# An antibody Fv against ribosomal protein uS10

A tyrosine near the end of a helix marks this site on small ribosomal subunit protein uS10 from Annandia. The starting antibody Fv surrounds it with heavy-chain residues and extends along the helix and the adjoining loop. All structures here are computed models, and all binding outcomes are predictions drawn from them.

Target sequence: MNNLILRIIFKSFNFNLIYNEMIKIIEIVYLNGSNIRGPVCLPTKIEKFTLLTSPHTHKDSRDQYEIRTYKRFIDIIEPNEKIIESLMHIDLIAGVDINISVH

Starting Fv: VH: QVQLVQSGAEVKKPGSSVKVSCKASGGTFNINGISWVRQAPGQGLEWMGGINLDYGTTNYAQKFQGRVTITADESSAYMELSSLRSEDTAVYYCATTIDIDGLPLIFYWGQGTLVTVSS VL: DIQMTQSPSTLSASVGDRVTITCRASQNIDEFLAWYQQKPGKAPNLLIYKADGLKTGVPSRFSGSGSGTEFTLTISSLQPDDLATYYCQQYYEGITFGQGTKVEVK

Structure prediction before any mutation:
């Protein structure tokens, strides 16, 4: 009895990398006949940092930096064995964190 | 492999409406969007509009706003074009789209439905 | 609406030739451009997504490049099976297609 939903969660500092990985996985799922829910956009995590550039040279010399973490997920509804096998053999791209959870 | 199967060719009179259907051969759509694109004889491709299947939201090309209505249920999508003119003679395609953050990529196409508008 | 202009409109080439088709957007579309191949009497097929992403099953002689307003589709060595009409399409804001480029054999 399979009521299986696989949730694939993508995180990266680079949205373009997430986009490319999502397209690849969606194509695999479509070719193998399972249904997809999403993609769903999750809140972007923004971490801000302020660094002083010089203590001696300027009245106000500060750099502000931020790191943005983009997060998206897709759900695969009742994936077949071929999809699961393909996901287990997926090549990870540097800069994209992929997590798979079962529901 | 899931294929999109469209309704048959139609001949219509000017001023009437046409409704073209599009169905996934496996029973349900496996992807989050459907777009409608037409091609007049000897001409290029022209996007008419689309629907996001997860949210039910529609988006129409400005040229067709007010004349086109796109709807869908779990297994079928429909495009209705009203106030037909001879210039609306074309092949009408449905196609799956992958919609990521409002970026609708057209992916797989149906076989097309010829609609002929003549007196 | 964002307008897409392809060049050339028609291209005649021999088998084995390198073929380049260009597509220009009326405004910046980042990398959100796709290329389609359409053979006579058939529906279009996706070749390239996001300017340079090759769809699964598309021969490696096809490649795409560009960003912003100017994009190219390249066929490194034309084959008989590549005789078709090619369309670019932006999906940055709505969807619009180029007018098409017909590739013919000399």
């Amino acid at each position: 009895m399979n009521n299986l939903i696989l949730r694939i969660i993508f995180k990266s500092f680079n949205f373009n990398l997430i986009y490319n990985e999502m397209i690849k996985i969606i194509e695999i799922v479509y070719l193998n006949g399972s249904n997809i829910r999403g993609p769903v956009c999750l809140p972007t995590k923004i971490e801000k940092f302020t660094l002083l550039t010089s203590p001696h040279t300027h009245k106000d010399s500060r750099d502000q930096y931020e790191i943005r973490t983009y997060k998206r997920f897709i759900d695969i509804i009742e994936p077949n064995e071929k999809i699961i096998e393909s996901l287990m053999h997926i090549d990870l791209i540097a800069g994209v964190d992929i997590n798979i959870s079962v529901h | 492999q899931v294929q999109l199967v469209q309704s048959g060719a139609e001949v219509k009179k000017p001023g009437s409406s046409v409704k073209v259907s599009c169905k996934a051969s496996g029973g349900t759509f496996n992807i989050n969007g459907i777009s409608w694109v037409r091609q007049a004889p000897g001409q290029g491709l022209e996007w008419m509009g689309g629907i996001n299947l997860d949210y039910g939201t529609t988006n129409y090309a400005q040229k067709f706003q007010g004349r086109v209505t796109i709807t869908a249920d779990e297994s079928s999508a429909y495009m209705e074009l009203s106030s037909l003119r001879s210039e609306d003679t074309a092949v009408y395609y449905c196609a799956t789209t992958i919609d990521i953050d409002g970026l609708p990529l057209i992916f797989y196409w149906g076989q097309g439905t010829l609609v002929t508008v003549s007196s | 609406d964002i307008q897409m202009t392809q060049s050339p409109s028609t291209l005649s080439a021999s088998v084995g030739d390198r073929v380049t088709i260009t597509c220009r957007a009326s405004q910046n579309i980042d990398e959100f451009l796709a290329w389609y191949q359409q053979k006579p009497g058939k529906a279009p097929n996706l070749l390239i997504y996001k300017a340079d992403g090759l769809k699964t099953g598309v021969p490696s002689r096809f490649s795409g490049s560009g960003s912003g307003t100017e994009f190219t589709l390249t066929i490194s060595s034309l084959q008989p099976d590549d005789l078709a009409t090619y369309y670019c399409q932006q999906y940055y804001e709505g969807i619009t297609f180029g007018q098409g480029t017909k590739v013919e054999v000399k």

Numbering runs sequentially along each chain, and binder residues are labeled heavy or light. Each mutant is compared with the baseline, the best design so far.

## CDR-H1, CDR-H2 and the target loop

Changing T to S at heavy position 28 and T to V at heavy position 97 seems to do nothing to predicted binding. Serine keeps the hydroxyl and the hydrogen bond to target N35, while position 97 stays out of steady contact.

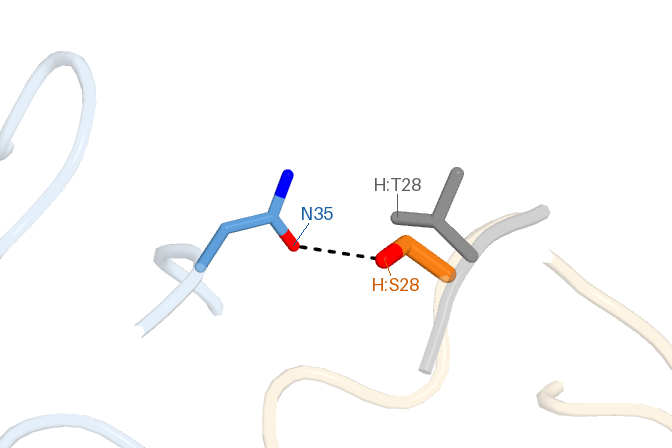
T to S at heavy position 28 beside target N35, with the old side chain gray, the new one orange and the target blue. Each close-up shows one of several predicted models, with close polar atoms joined by dashes; a bond that most other predictions lack is treated as absent in the text.

Modeled next are I to S at heavy position 31 and K to I at light position 55, which appear to leave binding unaffected. Position 31 gives up packing against target I26 and Y30, and the salt bridge to target E27 disappears. New hydrogen bonds from heavy Q1 and N30 may compensate.

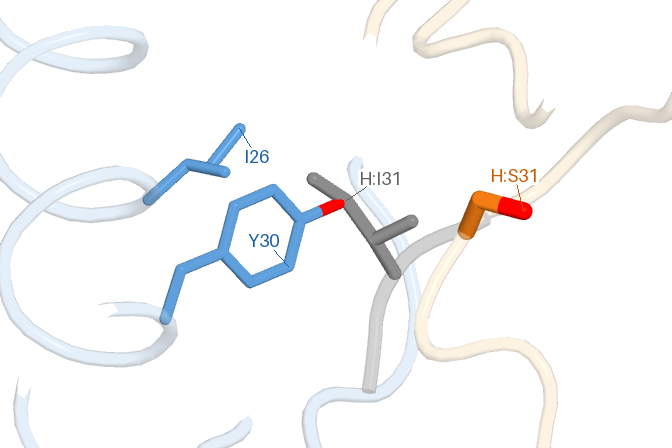
I to S at heavy position 31, with target I26 and Y30.

Were the binder to take on D to W at heavy position 54 and D to I at heavy position 99, no real change in binding would be expected. Tryptophan trades a hydrogen bond to the target G38 backbone for packing against target R37 and G38. Position 99 still only grazes target P39.

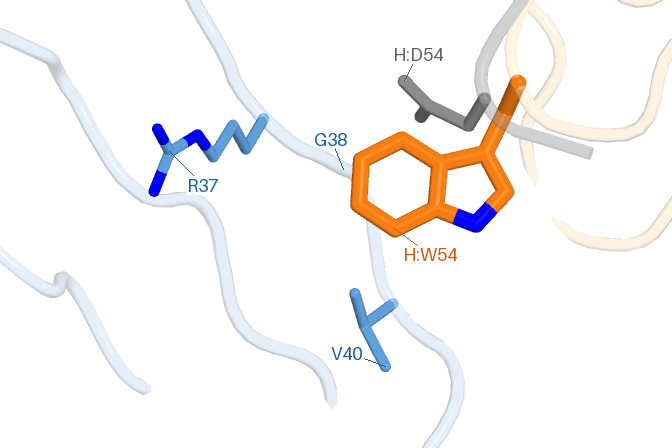
D to W at heavy position 54, with target R37, G38 and V40.

## CDR-H3 along the helix

The mutant with D to S at heavy position 101 and L to V at heavy position 103 underperforms the baseline in predicted binding. Serine loses the salt bridge to target R72 and the packing against target F15, while valine gives up only marginal contacts. The missing charge is a plausible cause.

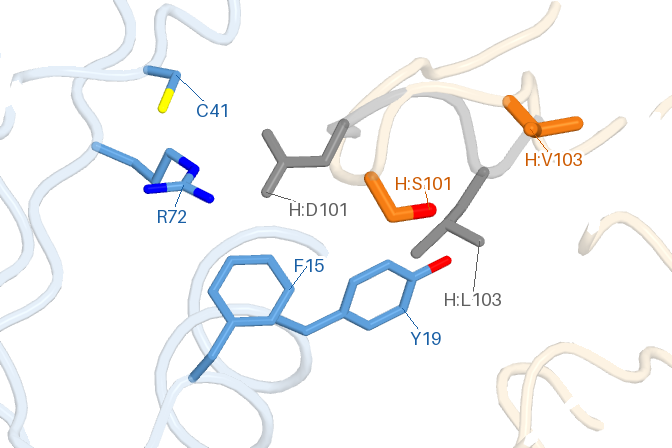
D to S at heavy position 101 and L to V at heavy position 103, with target F15, Y19, C41 and R72.

If P to W at heavy position 104 and F to W at heavy position 107 are made, the Fv is predicted to bind about equally well. Position 104 makes no lasting contact, and heavy W107 lies against target I23 and E27 as the smaller ring does.

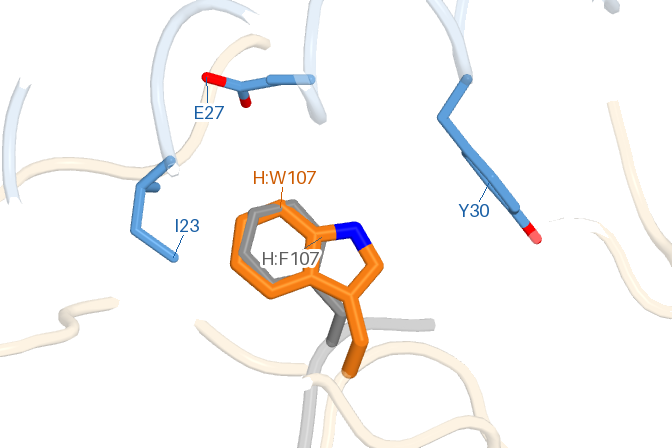
F to W at heavy position 107, with target I23, E27 and Y30.

Changing F to K at heavy position 107 and Y to L at light position 91 seems to hurt predicted binding severely. The mutant cannot be placed reliably, so its contacts are unknown. It removes a ring that covers target I23 and a hydrogen-bond partner of target Y19, and either loss could matter.

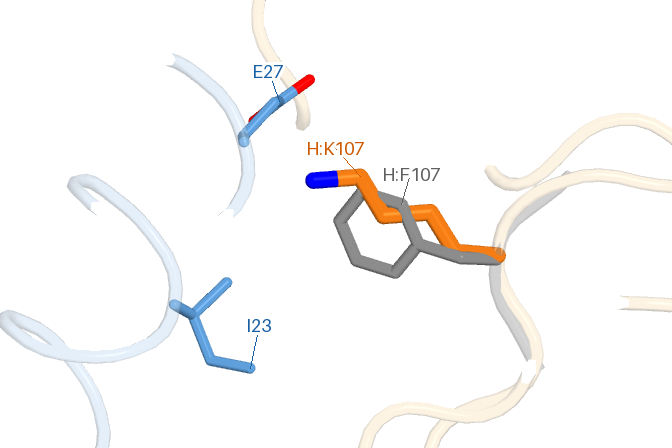
F to K at heavy position 107, overlaid on the baseline pose, with target I23 and E27.

The next model combines T to W at heavy position 96, I to W at heavy position 100 and T to Y at light position 56, and binding appears impaired. Heavy W96 gains packing against target Y30. Heavy W100 reaches target I74 but leaves target Y19 and I23, suggesting that it is too bulky, and light Y56 loses the hydrogen bond to target E27.

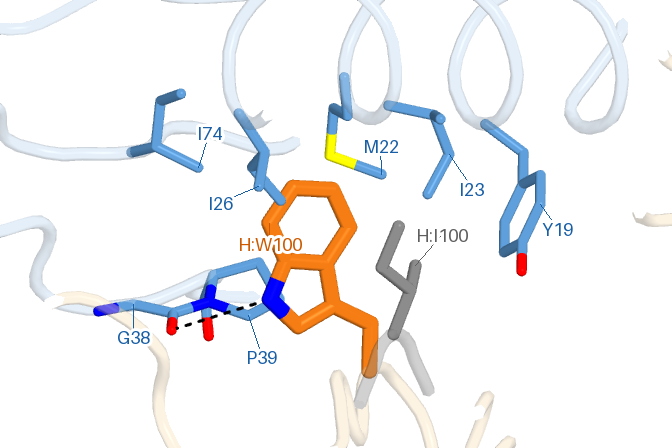
I to W at heavy position 100, with target residues including Y19, M22, I23, P39 and I74.

## The helix end and its surroundings

Were the binder to take on N to Q at heavy position 30 and G to L at light position 53, predicted binding would improve. Where asparagine only packs, the longer glutamine hydrogen-bonds to the backbone of target Y30 and S34, and its own backbone pairs with target I36. Leucine adds contact with target N20 where glycine has none. Both may contribute, and this mutant replaces the starting design as the baseline.

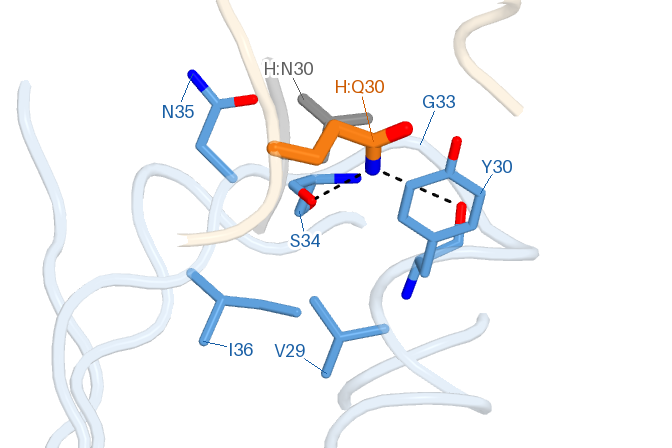
N to Q at heavy position 30, with target V29, Y30 and G33 through I36.

With I to L at heavy position 31 and F to W at light position 32, computed binding parallels the baseline. Leucine keeps the contact with target Y30. Tryptophan spans target F15 as well as Y19, but heavy L103 loses its contact with target Y19, possibly offsetting the gain.

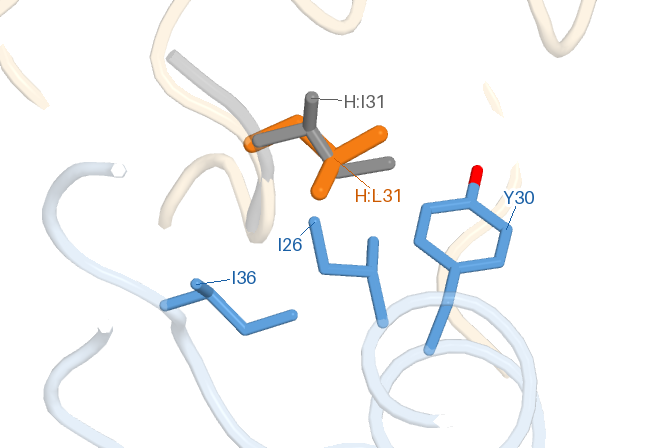
I to L at heavy position 31, with target I26, Y30 and I36.

If Q to G at heavy position 30 and F to H at heavy position 107 are made, the Fv is expected to bind far worse. No dependable pose emerges to explain this. Glycine cannot supply glutamine's side-chain hydrogen bonds, and histidine may be too polar beside target I23.

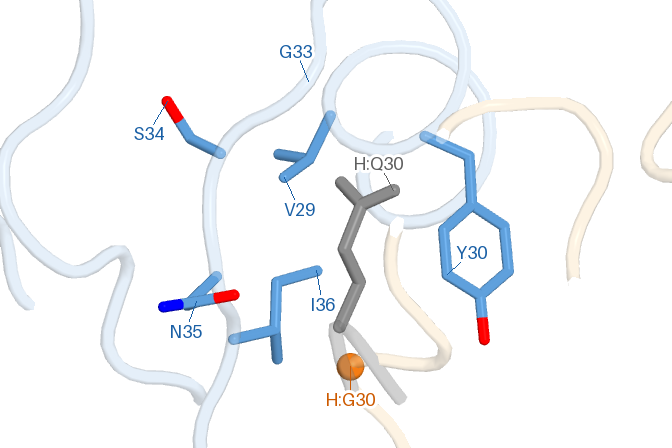
Q to G at heavy position 30, with target V29, Y30 and G33 through I36.

In the heavy chain, changing I to L at position 98, D to Q at position 101 and Y to W at position 108 seems to hurt predicted binding greatly. Each keeps its packing partners, but neutral glutamine loses the salt bridge to target R72, again implicating that charge. Hydrogen bonds from heavy V2 and Q30 to target Y30 also disappear.

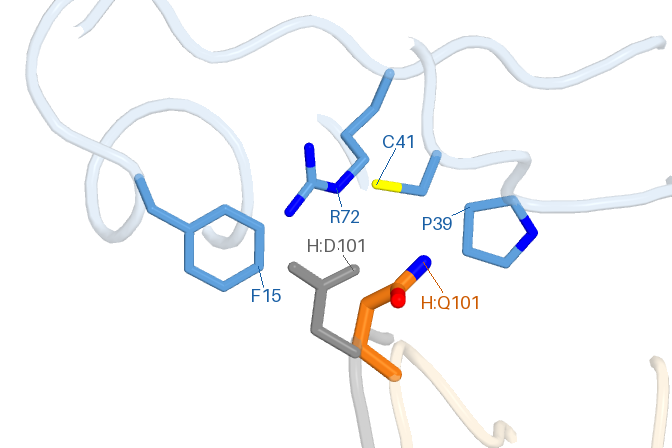
D to Q at heavy position 101, with target F15, P39, C41 and R72.

Modeled here are D to E at heavy position 54 and Y to G at light position 91, which appear to impair binding sharply. The mutant's placement is uncertain. In the baseline, heavy D54 only brushes the target, whereas light Y91 hydrogen-bonds to target Y19, making the tyrosine the likelier loss.

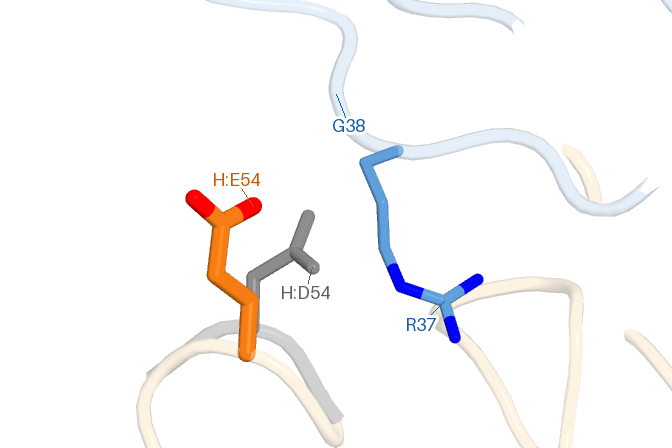
D to E at heavy position 54, overlaid on the baseline pose, with target R37 and G38.

## Around target F15, Y19 and Y30

Were the binder to take on N to I at heavy position 32, D to N at heavy position 99 and F to L at light position 32, a large loss of binding would be expected. Leucine lacks the ring that meets target Y19, and heavy V2 and Q30 lose their hydrogen bonds to target Y30. The mutated heavy positions make only glancing contacts before and after, so any effect of theirs may be indirect.

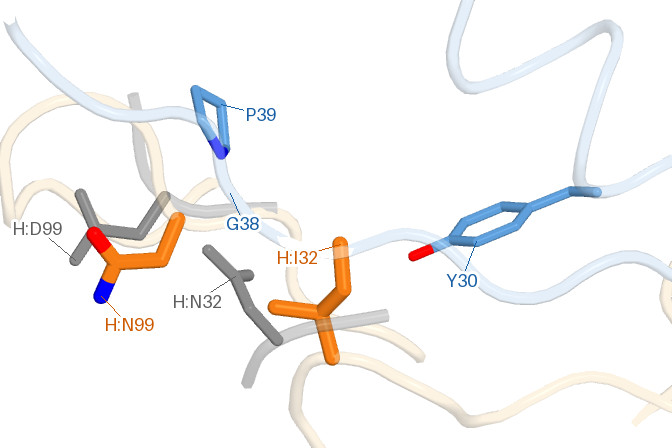
N to I at heavy position 32 and D to N at heavy position 99, with target Y30, G38 and P39.

The mutant with Y to V at heavy position 108 and F to W at light position 32 outperforms the baseline in predicted binding. Valine still touches target Y30, which heavy F107 now also reaches, and light W32 again covers target F15 and Y19. Since that tryptophan brings no net gain alongside heavy L31, the valine or the combination may be responsible. Both mutations are carried forward.

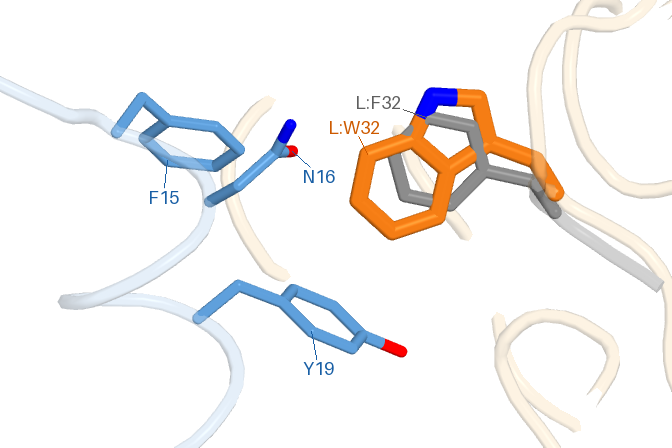
F to W at light position 32, with target F15, N16 and Y19.

If Q to N at heavy position 30 and G to P at heavy position 102 are made, the Fv is predicted to bind much worse. The shorter amide keeps its hydrogen bond to target S34, but those to target Y30 and I36 are lost. Proline makes no steady contact yet may distort CDR-H3, where heavy D101 leaves target F15.

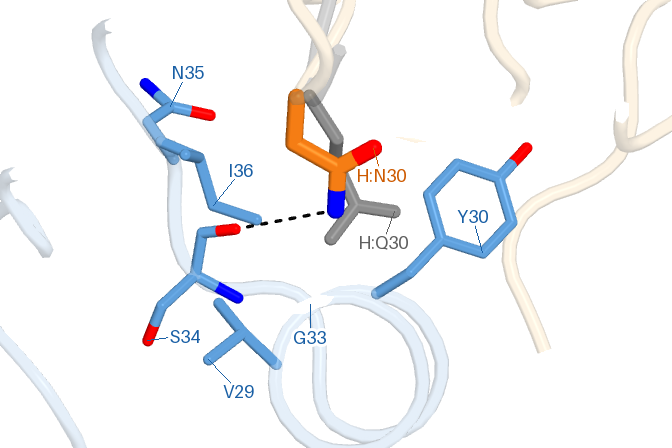
Q to N at heavy position 30, with target V29, Y30 and G33 through I36.

In the heavy chain, changing I to F at position 100, P to R at position 104 and F to W at position 107 seems to help predicted binding. Phenylalanine retains target F15, Y19, M22 and P39 while exchanging I23 for R72. Tryptophan picks up target I23 in addition to E27 and Y30, and arginine makes no persistent contact. The rings may complement each other, though no mutation is isolated, and all three are kept.

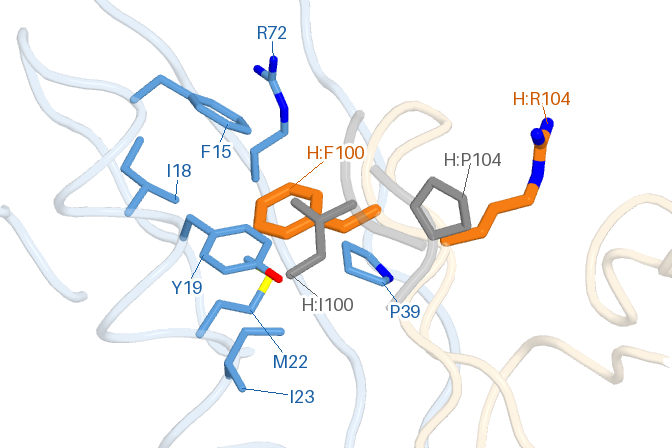
I to F at heavy position 100 and P to R at heavy position 104, with target residues including F15, Y19, M22, P39 and R72.

## The whole interface

This last mutant is the best design overall, with a confidently modeled interface and far better predicted binding than the start. It carries heavy Q30, F100, R104, W107 and V108, and light W32 and L53.

Final Fv: VH: QVQLVQSGAEVKKPGSSVKVSCKASGGTFQINGISWVRQAPGQGLEWMGGINLDYGTTNYAQKFQGRVTITADESSAYMELSSLRSEDTAVYYCATTIDFDGLRLIWVWGQGTLVTVSS VL: DIQMTQSPSTLSASVGDRVTITCRASQNIDEWLAWYQQKPGKAPNLLIYKADLLKTGVPSRFSGSGSGTEFTLTISSLQPDDLATYYCQQYYEGITFGQGTKVEVK

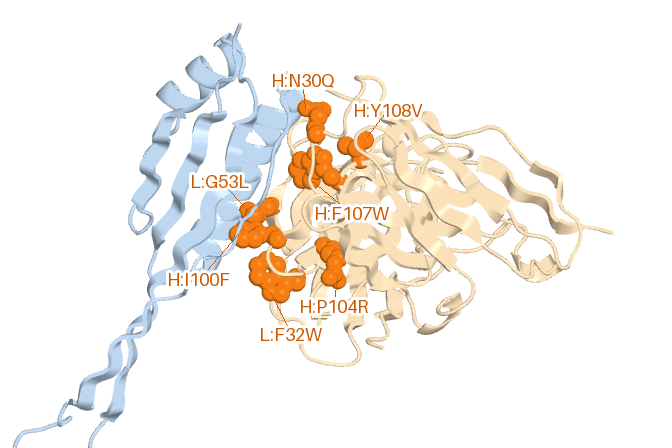
The final complex, with the target pale blue, the binder pale orange and side chains that differ from the start as orange spheres.

The predictions favor hydrophobic cover along the helix: phenylalanine at heavy position 100 against target Y19, M22 and P39, a large aromatic ring at heavy position 107 with a compact residue at 108 near target Y30, and an aromatic ring at light position 32 beside target Y19. They also favor polar anchors, namely heavy Q30 against the target backbone, heavy D101 opposite target R72 and light Y91 bonded to target Y19.

Because the mutations come in groups, these individual roles are inferences. On that basis, the predictions argue against shortening heavy Q30, neutralizing heavy D101, removing the rings at light positions 32 and 91, and placing tryptophan at heavy position 100, proline at 102, or lysine or histidine at 107.